The target is the DUF306 domain-containing protein from unclassified Rhodobacterales, and the binder is a nanobody.

Target sequence: MFLAALTACDSPSLRMHGANRQVVEVGGSLFAVHWRGDEVEIYRTSIELSPSMSLTFAKATRAVEIATGCRVENGSLGGDVALMTARLECPGA
Starting binder sequence: QVQLQESGGGLVQAGGSLRLSCAASGSTFGISDMGWYRQAPGKLRELVAAIFSDGSTWYADSVKGRFTISRDNAKNTVYLQMNSLKAEDTAVYYCNALEKRDGYEYEYWGQGTQVTVSS

Backbone model:
Amino acid sequence: MFLAALTACDSPSLRMHGANRQVVEVGGSLFAVHWRGDEVEIYRTSIELSPSMSLTFAKATRAVEIATGCRVENGSLGGDVALMTARLECPGA
Amino acid sequence: QVQLQESGGGLVQAGGSLRLSCAASGSTFGISDMGWYRQAPGKLRELVAAIFSDGSTWYADSVKGRFTISRDNAKNTVYLQMNSLKAEDTAVYYCNALEKRDGYEYEYWGQGTQVTVSS
Repeated sequence: MFLAALTACDSPSLRMHGANRQVVEVGGSLFAVHWRGDEVEIYRTSIELSPSMSLTFAKATRAVEIATGCRVENGSLGGDVALMTARLECPGA
Repeated sequence: QVQLQESGGGLVQAGGSLRLSCAASGSTFGISDMGWYRQAPGKLRELVAAIFSDGSTWYADSVKGRFTISRDNAKNTVYLQMNSLKAEDTAVYYCNALEKRDGYEYEYWGQGTQVTVSS
């Protein structure tokens, strides 16, 4: 049984404990970007009611590129408008 | 309410260019993000380009370097300049806008405009 389910918003999951973290603003939305290796978790920390999934994902992609200097692997971005996950494609990885 | 009107679609030869326009009318005060989607026959609708409230932009990988989104805030109009068109760009293109009002987001769509790229 996993006890880690109690992790609060904007806190890293157990998998991302000790990972890099940077807050980025894109288009008026705030994102906390957590990454280690080629794995990234993105938390939208701004308060937004009923946000568009497509546009939130596009903003999150920009936030990841700004924070990490890497591209998001095509097709890997998933999750919901509050918590997203993706894989990175970094030069010279 | 917001109404979106697309224009500028049509038939063009591969390698050619088109400029799409989308004018927003009605209660446009709270319009924030705008973008273009496309849907080809037998495929799902996909986001192609977006321009956010802070003026930053996003492009799908398939169109980066060929398409440019821009916005004239005074006219509440968004444009999509499409250069170096390919047959795979053939689709119905839809304008999309978000309106932020009273802490809610409302989403609006145009009727679509056909772009056909012939070889």

Every structure and outcome below is computed by a structure prediction model, and none has been checked at the bench. Residues are numbered sequentially along each chain shown, and "the template" is always the best design so far.

Q: The first mutant carries D33E/A50G/S53N/Y104I. In the template, D33 (CDR1) forms a salt bridge with the target's K59, A50 (CDR2) only grazes L55, S53 (CDR2) H-bonds to the backbone of G27, and Y104 (CDR3) packs against L49. Sort this mutant into one of three bins: stronger binder, weaker binder, or no change.

A: Weaker binder, by prediction. The model does not settle on a reliable placement, so no new contacts can be read. E33 keeps the negative charge but is longer, and I104 loses tyrosine's ring and hydroxyl. Either might hurt, but four mutations came together and none can be blamed alone. The template stays as it was.

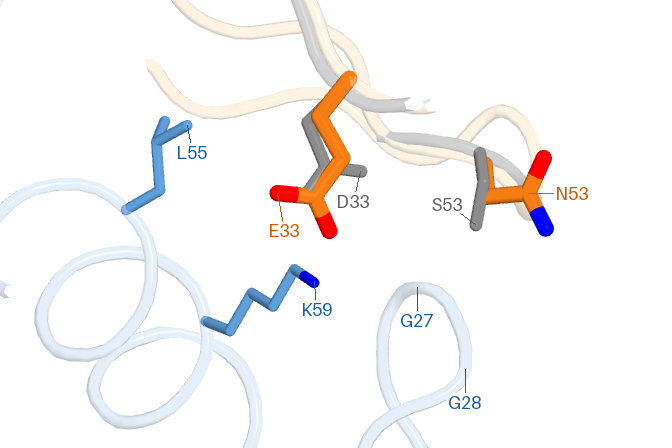
D33E and S53N laid onto the earlier design's pose near target residues G27, G28, L55 and K59, with old side chains gray, new ones orange and the target's blue. Each close-up shows one of several predicted models, with close polar atoms joined by dashes; only those that persist from model to model count as bonds in the text.

Q: The next mutant is E107T, a single mutation near the end of CDR3. E107 makes only a glancing contact with the target's S52. How does this mutation affect the binder compared with the template?

A: It probably underperforms the template. The mutant's pose is too uncertain to show what T107 does. Threonine is shorter and uncharged, so the loss of a negative charge may matter, but the slight contact with S52 does not explain the result. E107 stays.

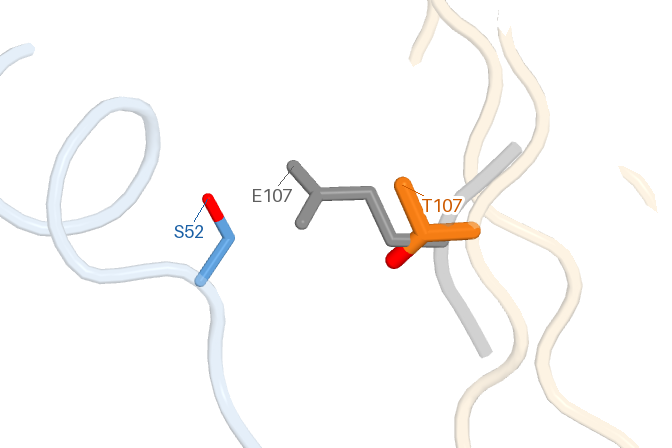
E107T beside target residue S52.

Q: Now E105D, in CDR3. E105 sits close to the target's E48, a like charge. It also pairs backbone to backbone with L49 and H-bonds to the backbone of S52. True or false: with E105D, the binder no longer binds the target as well as the template.

A: False; it is predicted to bind better now. D105 still has its like charge near E48, while the H-bonds listed for E105 with L49 and S52 are no longer seen. On contacts alone this looks like a loss, so they don't explain the gain. Aspartate keeps the charge on a shorter side chain, which may ease the crowding of like charges. E105D is carried forward into the template.

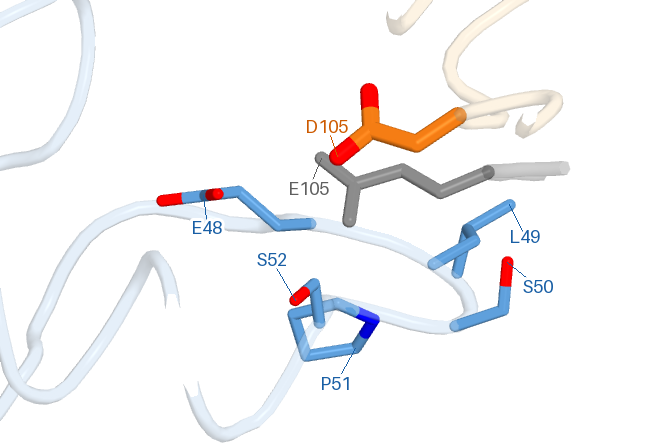
E105D near target residues E48, L49, S50, P51 and S52.

Q: L98A trims a CDR3 side chain. In the template, L98 packs against the target's L55. Can I order L98A without worrying about losing binding?

A: No, binding likely drops, and by a large margin. The model no longer offers a dependable pose for the mutant. Alanine is also hydrophobic but much smaller, so it probably leaves L55 poorly covered. Because this is a single mutation, the predicted loss belongs to position 98. L98 stays.

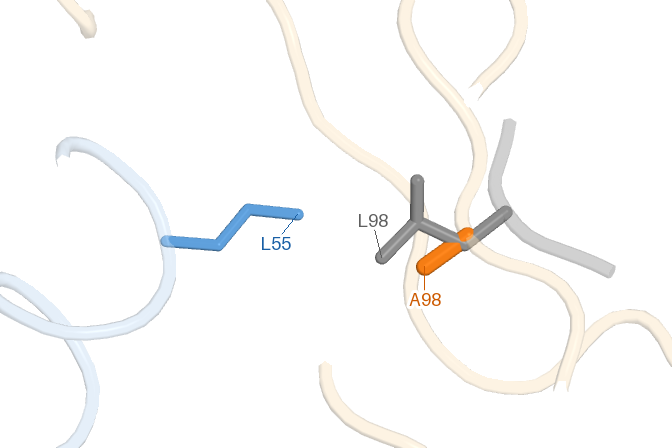
L98A facing target residue L55.

Q: Y104M swaps an aromatic CDR3 residue for a flexible, greasy one. Y104 packs against the target's L49. Following Y104M, how does the mutant compare with the template in its binding to the target?

A: It is expected to bind worse than the template. M104 still packs against L49, so the contact list doesn't account for the drop. One possible reason is that methionine lacks the polar group at the end of tyrosine. The template keeps Y104.

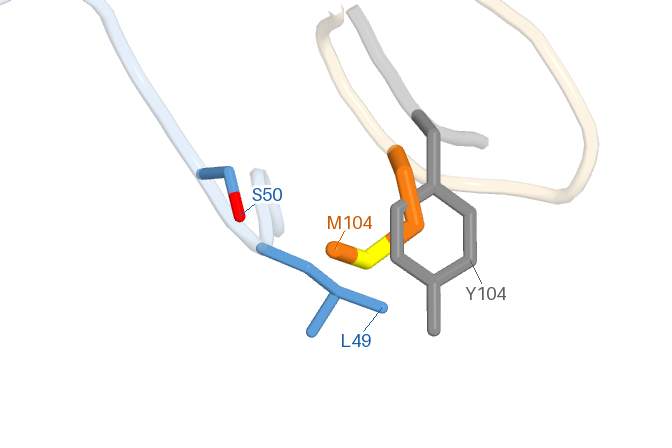
Y104M near target residues L49 and S50.

Q: S56M puts a long hydrophobic side chain in CDR2, where the small, polar S56 has only slight contact with the target's V26. Sort S56M into one of three bins: stronger binder, weaker binder, or no change.

A: Stronger binder, with a large predicted gain. M56 now packs against V26 and I66, and the backbone of neighboring T57 gains an H-bond to R62. In exchange, the binder's L47 gives up its packing on L55. The likely reason is that methionine is long and greasy enough to cover two hydrophobic target residues that serine leaves largely exposed. S56M joins E105D in the template.

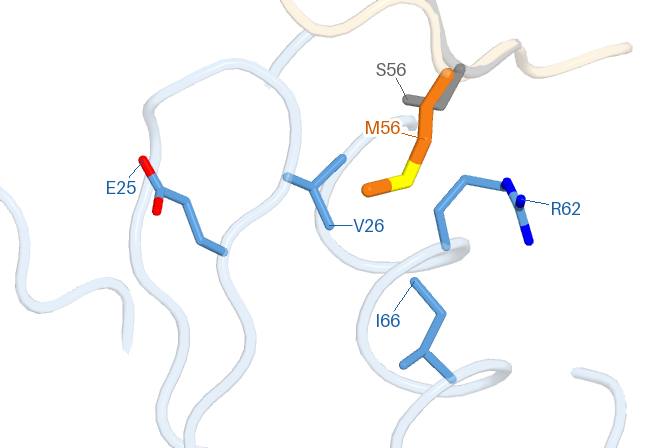
S56M near target residues E25, V26, R62 and I66.

Q: G103N adds a side chain in CDR3, where G103 pairs backbone to backbone with the target's L49. How does G103N affect this binder compared with the template?

A: It probably matches the template. N103 keeps the backbone pairing with L49, and its new side chain packs on the same residue. The pairing doesn't depend on a side chain, which probably explains why the mutation is tolerated. The extra packing brings no clear predicted benefit. G103N isn't carried forward here.

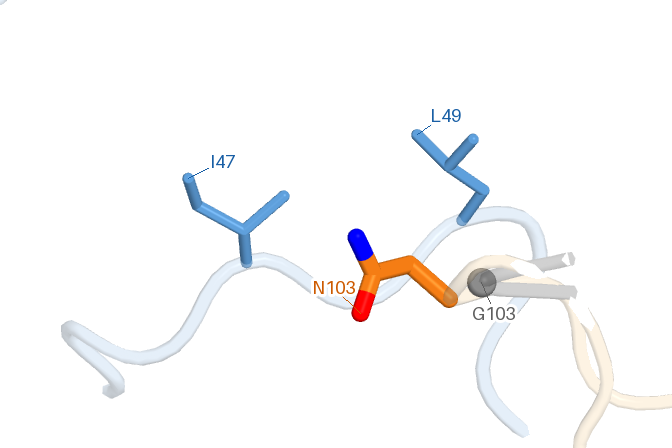
G103N near target residues I47 and L49.

Q: Y104R returns to the CDR3 position that packs against the target's L49, this time with a long, positively charged side chain. True or false: with Y104R, the binder no longer binds the target as well as the template.

A: False; it is predicted to bind just as well. R104 still packs against L49, although the H-bond from D105's backbone to S50 disappears. Arginine, like tyrosine, is long and has a polar end, which may be why it can stand in here. With no clear gain, the template keeps Y104.

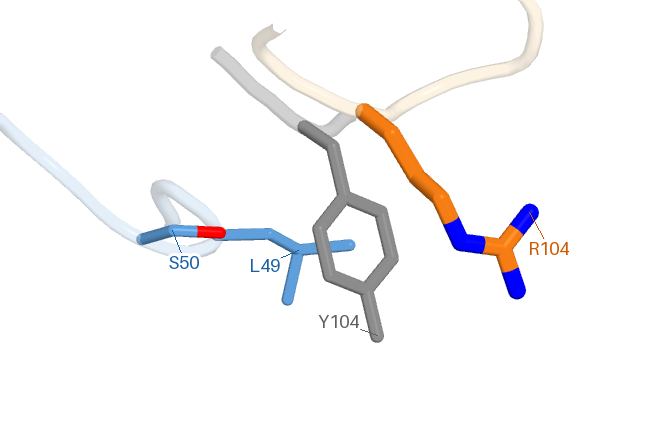
Y104R near target residues L49 and S50.

Q: The next mutant combines F29S/L98I/G103N/Y104R. F29 (CDR1) has no steady contact with the target. L98 packs against L55, G103 pairs with the backbone of L49, and Y104 packs against L49. Can I order this mutant without worrying about losing binding?

A: Yes, binding should improve, according to the prediction. I98 still packs against L55, N103 keeps its backbone pairing, and R104 packs against L49 while adding an H-bond to S50. Elsewhere, K100 gains a salt bridge with E48, L47 packs on L55 again, and D105 packs on P51. D61 loses its packing on N74, and D105's backbone loses its H-bond to S50. The new charge pair may help, but no single mutation can claim the gain: G103N and Y104R each came out level alone, and F29S and L98I have not been tested alone. All four enter the template.

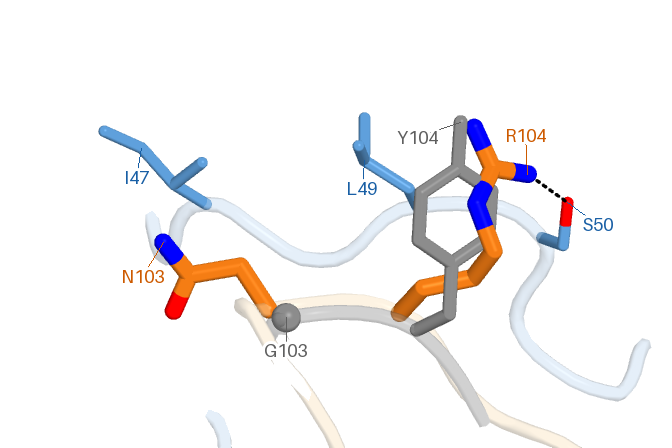
Y104R and G103N near target residues I47, L49 and S50.

Q: F52L/M56G/I98A/E107D changes two CDR2 and two CDR3 positions. F52 packs against the target's V26, G27, A58 and K59; M56 against V26, R62 and I66; and I98 against L55. E107 just reaches S52. Following these mutations, how does the mutant compare with the template?

A: It is expected to bind much worse than the template. No trustworthy pose emerges, so the new contacts are unknown. Three of the four mutations shrink a hydrophobic side chain that covers the target, and that combined loss is the likely reason. Their separate shares can't be told apart. The template is unchanged.

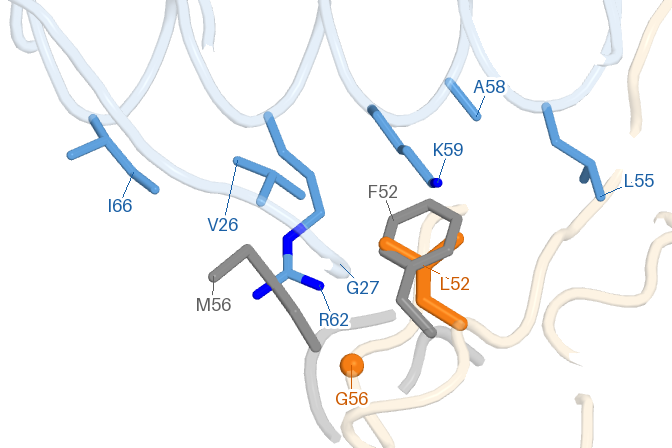
F52L and M56G near target residues V26, G27, L55, A58, K59, R62 and I66.

Q: I98A/N103G/D105N/E107D lies entirely in CDR3. I98 packs against the target's L55, and N103 pairs with the backbone of L49. D105 does the same, packs on P51 and sits near the like-charged E48. E107 has a marginal contact with S52. Is this mutant a stronger binder, a weaker binder, or no change?

A: Weaker binder, by prediction. A98 now only brushes L55. G103 and N105 keep their backbone pairing with L49, N105 adds a side-chain H-bond to that backbone, and D107 touches S52 no more than before. L47 loses its packing on L55, and K100 loses its salt bridge with E48. Weaker cover over L55 is a likely contributor, though the four mutations can't be separated. All four are left out of the template.

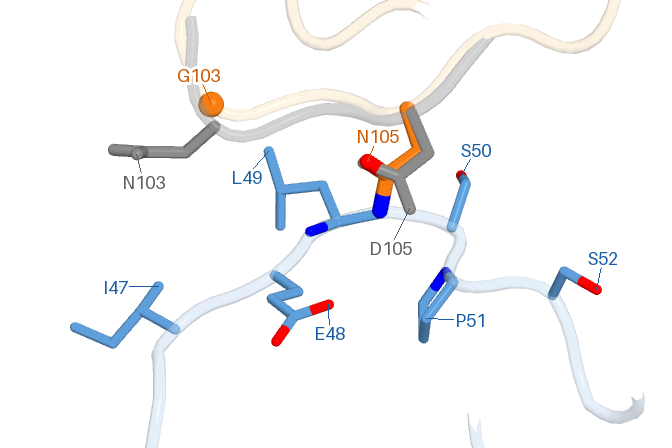
D105N and N103G near target residues I47, E48, L49, S50, P51 and S52.

Q: D33S/S53Q/I98N/D102Q spans all three CDRs. D33 holds a salt bridge with the target's K59, S53 H-bonds to the backbone of G27, I98 packs against L55, and D102 (CDR3) is at the edge of contact with L49. How does this mutant compare with the template?

A: It probably underperforms the template by a wide margin. S33 can't form the salt bridge and merely skims L55. Q53 packs on G27 but loses the H-bond, N98 still packs on L55, and Q102 changes little. L47 also loses L55, and M56 loses R62. Giving up the charge pair with K59 is a plausible part of the cause, but the mutations came as a set. The template holds.

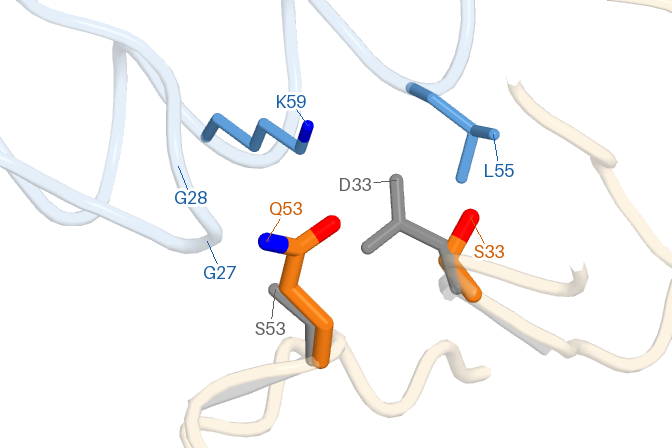
D33S and S53Q near target residues G27, G28, L55 and K59.

Q: D105I replaces an acid with a greasy, branched side chain in CDR3. D105 lies near the target's E48, pairs with the backbone of L49 and packs on P51. True or false: with D105I, the binder no longer binds the target as well as the template.

A: True, it is predicted to bind less well. I105 packs against L49, but the backbone pairing and the P51 contact are gone, as is R104's H-bond to S50. Removing the like charge near E48 evidently doesn't compensate in the model. A greasy side chain may simply suit this polar spot poorly. D105 stays.

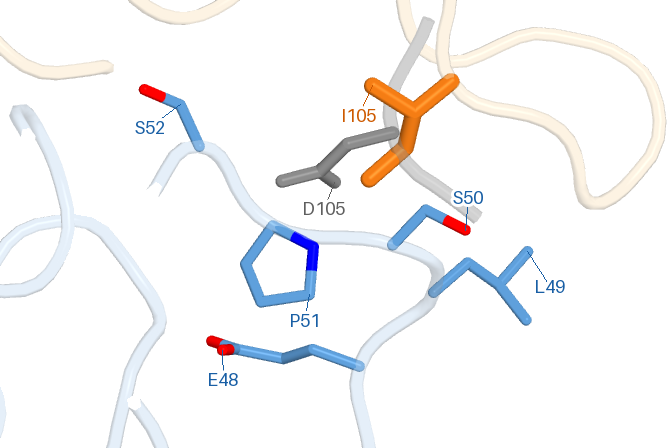
D105I near target residues E48, L49, S50, P51 and S52.

Q: F52P/S53Q/M56W/R104L alters three CDR2 positions and one in CDR3. F52 packs against the target's V26, G27, A58 and K59, S53 H-bonds to the backbone of G27, and M56 covers V26, R62 and I66. R104 packs on L49 and H-bonds to S50. Can I order this mutant without worrying about losing binding?

A: No, binding likely drops sharply. The model can't place the mutant with confidence, so its contacts remain unknown. Proline lacks phenylalanine's aromatic ring and restricts the backbone, which could disturb CDR2, but the other three mutations may contribute as well. None is adopted.

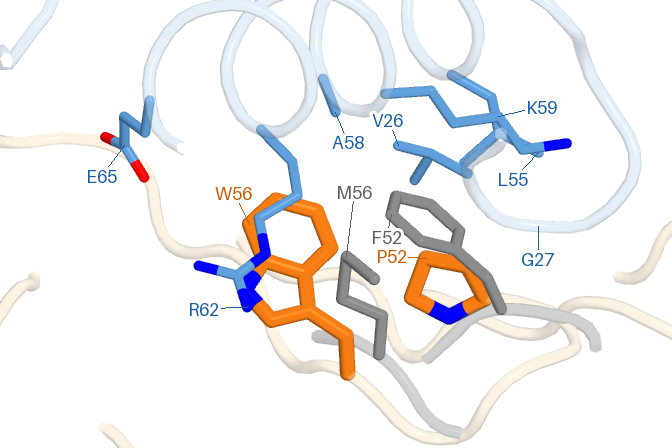
M56W and F52P near target residues V26, G27, L55, A58, K59, R62 and E65.

Q: T57I changes a CDR2 residue whose backbone H-bonds to the target's R62. Following T57I, how does the mutant compare with the template in its binding to the target?

A: It is predicted to bind comparably. I57 keeps the H-bond to R62, as might be expected of a contact made by the backbone rather than the side chain. Neighboring M56 loses its packing on R62, with no clear predicted cost. The template keeps T57.

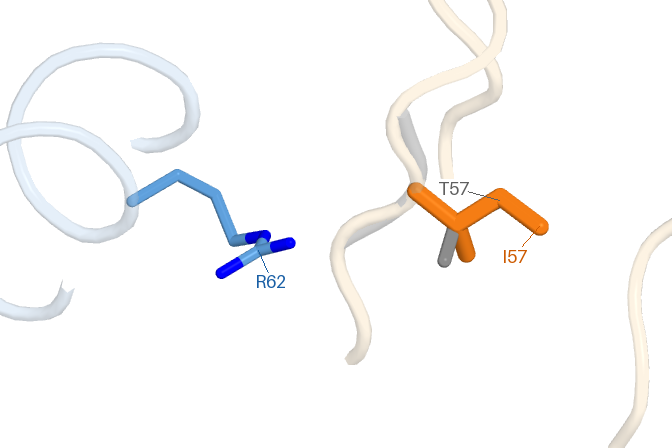
T57I near target residue R62.

Q: M56S/I98A/N103G/E107D restores the starting residues at positions 56 and 103 and changes two others. M56 packs against the target's V26, R62 and I66, I98 packs on L55, N103 pairs with the backbone of L49, and E107 scarcely meets S52. Is this mutant a stronger binder, a weaker binder, or no change?

A: Weaker binder, by a large predicted margin. No reliable pose is available to show the new contacts. Serine and alanine are both too small to cover what methionine and isoleucine cover, which is the likely reason, although the four mutations aren't separated. The template stands.

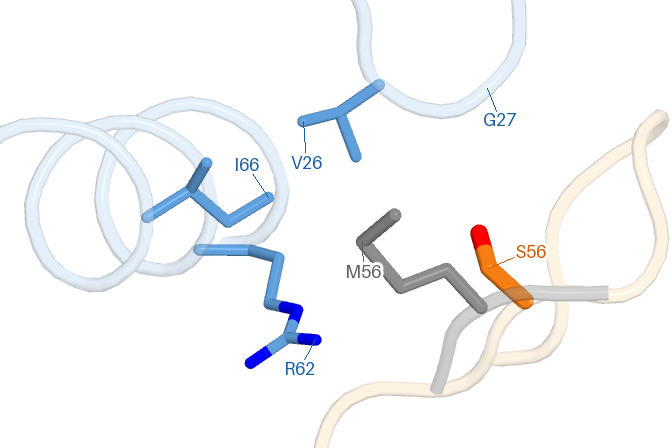
M56S near target residues V26, G27, R62 and I66.

The best design overall is therefore the template carrying F29S/S56M/L98I/G103N/Y104R/E105D, predicted to bind far better than the starting nanobody.

Final binder sequence: QVQLQESGGGLVQAGGSLRLSCAASGSTSGISDMGWYRQAPGKLRELVAAIFSDGMTWYADSVKGRFTISRDNAKNTVYLQMNSLKAEDTAVYYCNAIEKRDNRDYEYWGQGTQVTVSS

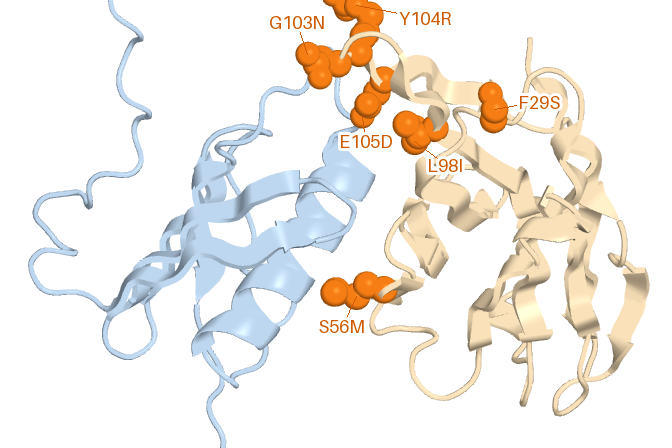
The whole final complex, with the target pale blue, the binder pale orange and the side chains that differ from the start shown as orange spheres.

What does this target want from a binder? The predictions favor hydrophobic cover at two positions above all. Position 56 wants a long, greasy side chain over V26 and I66: methionine brings a large gain alone, while glycine, serine and tryptophan appear only in mutants that do much worse. Position 98 wants a leucine or isoleucine against L55. Alanine fails there alone, and asparagine fails in company. F52 also covers a broad patch, and its replacements lose only within groups, so keeping the aromatic ring is the cautious choice.

Polar contacts frame that core. D33 pairs with K59, and S53 H-bonds to the backbone of G27; changes at either appear only in losing groups. K100 pairs with E48 in the final design. At 104, tyrosine and arginine are both acceptable, while methionine loses alone and isoleucine and leucine lose in company, so a long side chain with a polar end looks safest. At 105, aspartate is favored over glutamate and isoleucine, though the contacts don't fully say why.

Positions 57 and 103 meet the target through their backbones and tolerate the single changes tried. Avoid shrinking the hydrophobic residues at 56 and 98, and leave E107 alone: threonine is predicted to weaken binding there, for reasons the contacts don't reveal.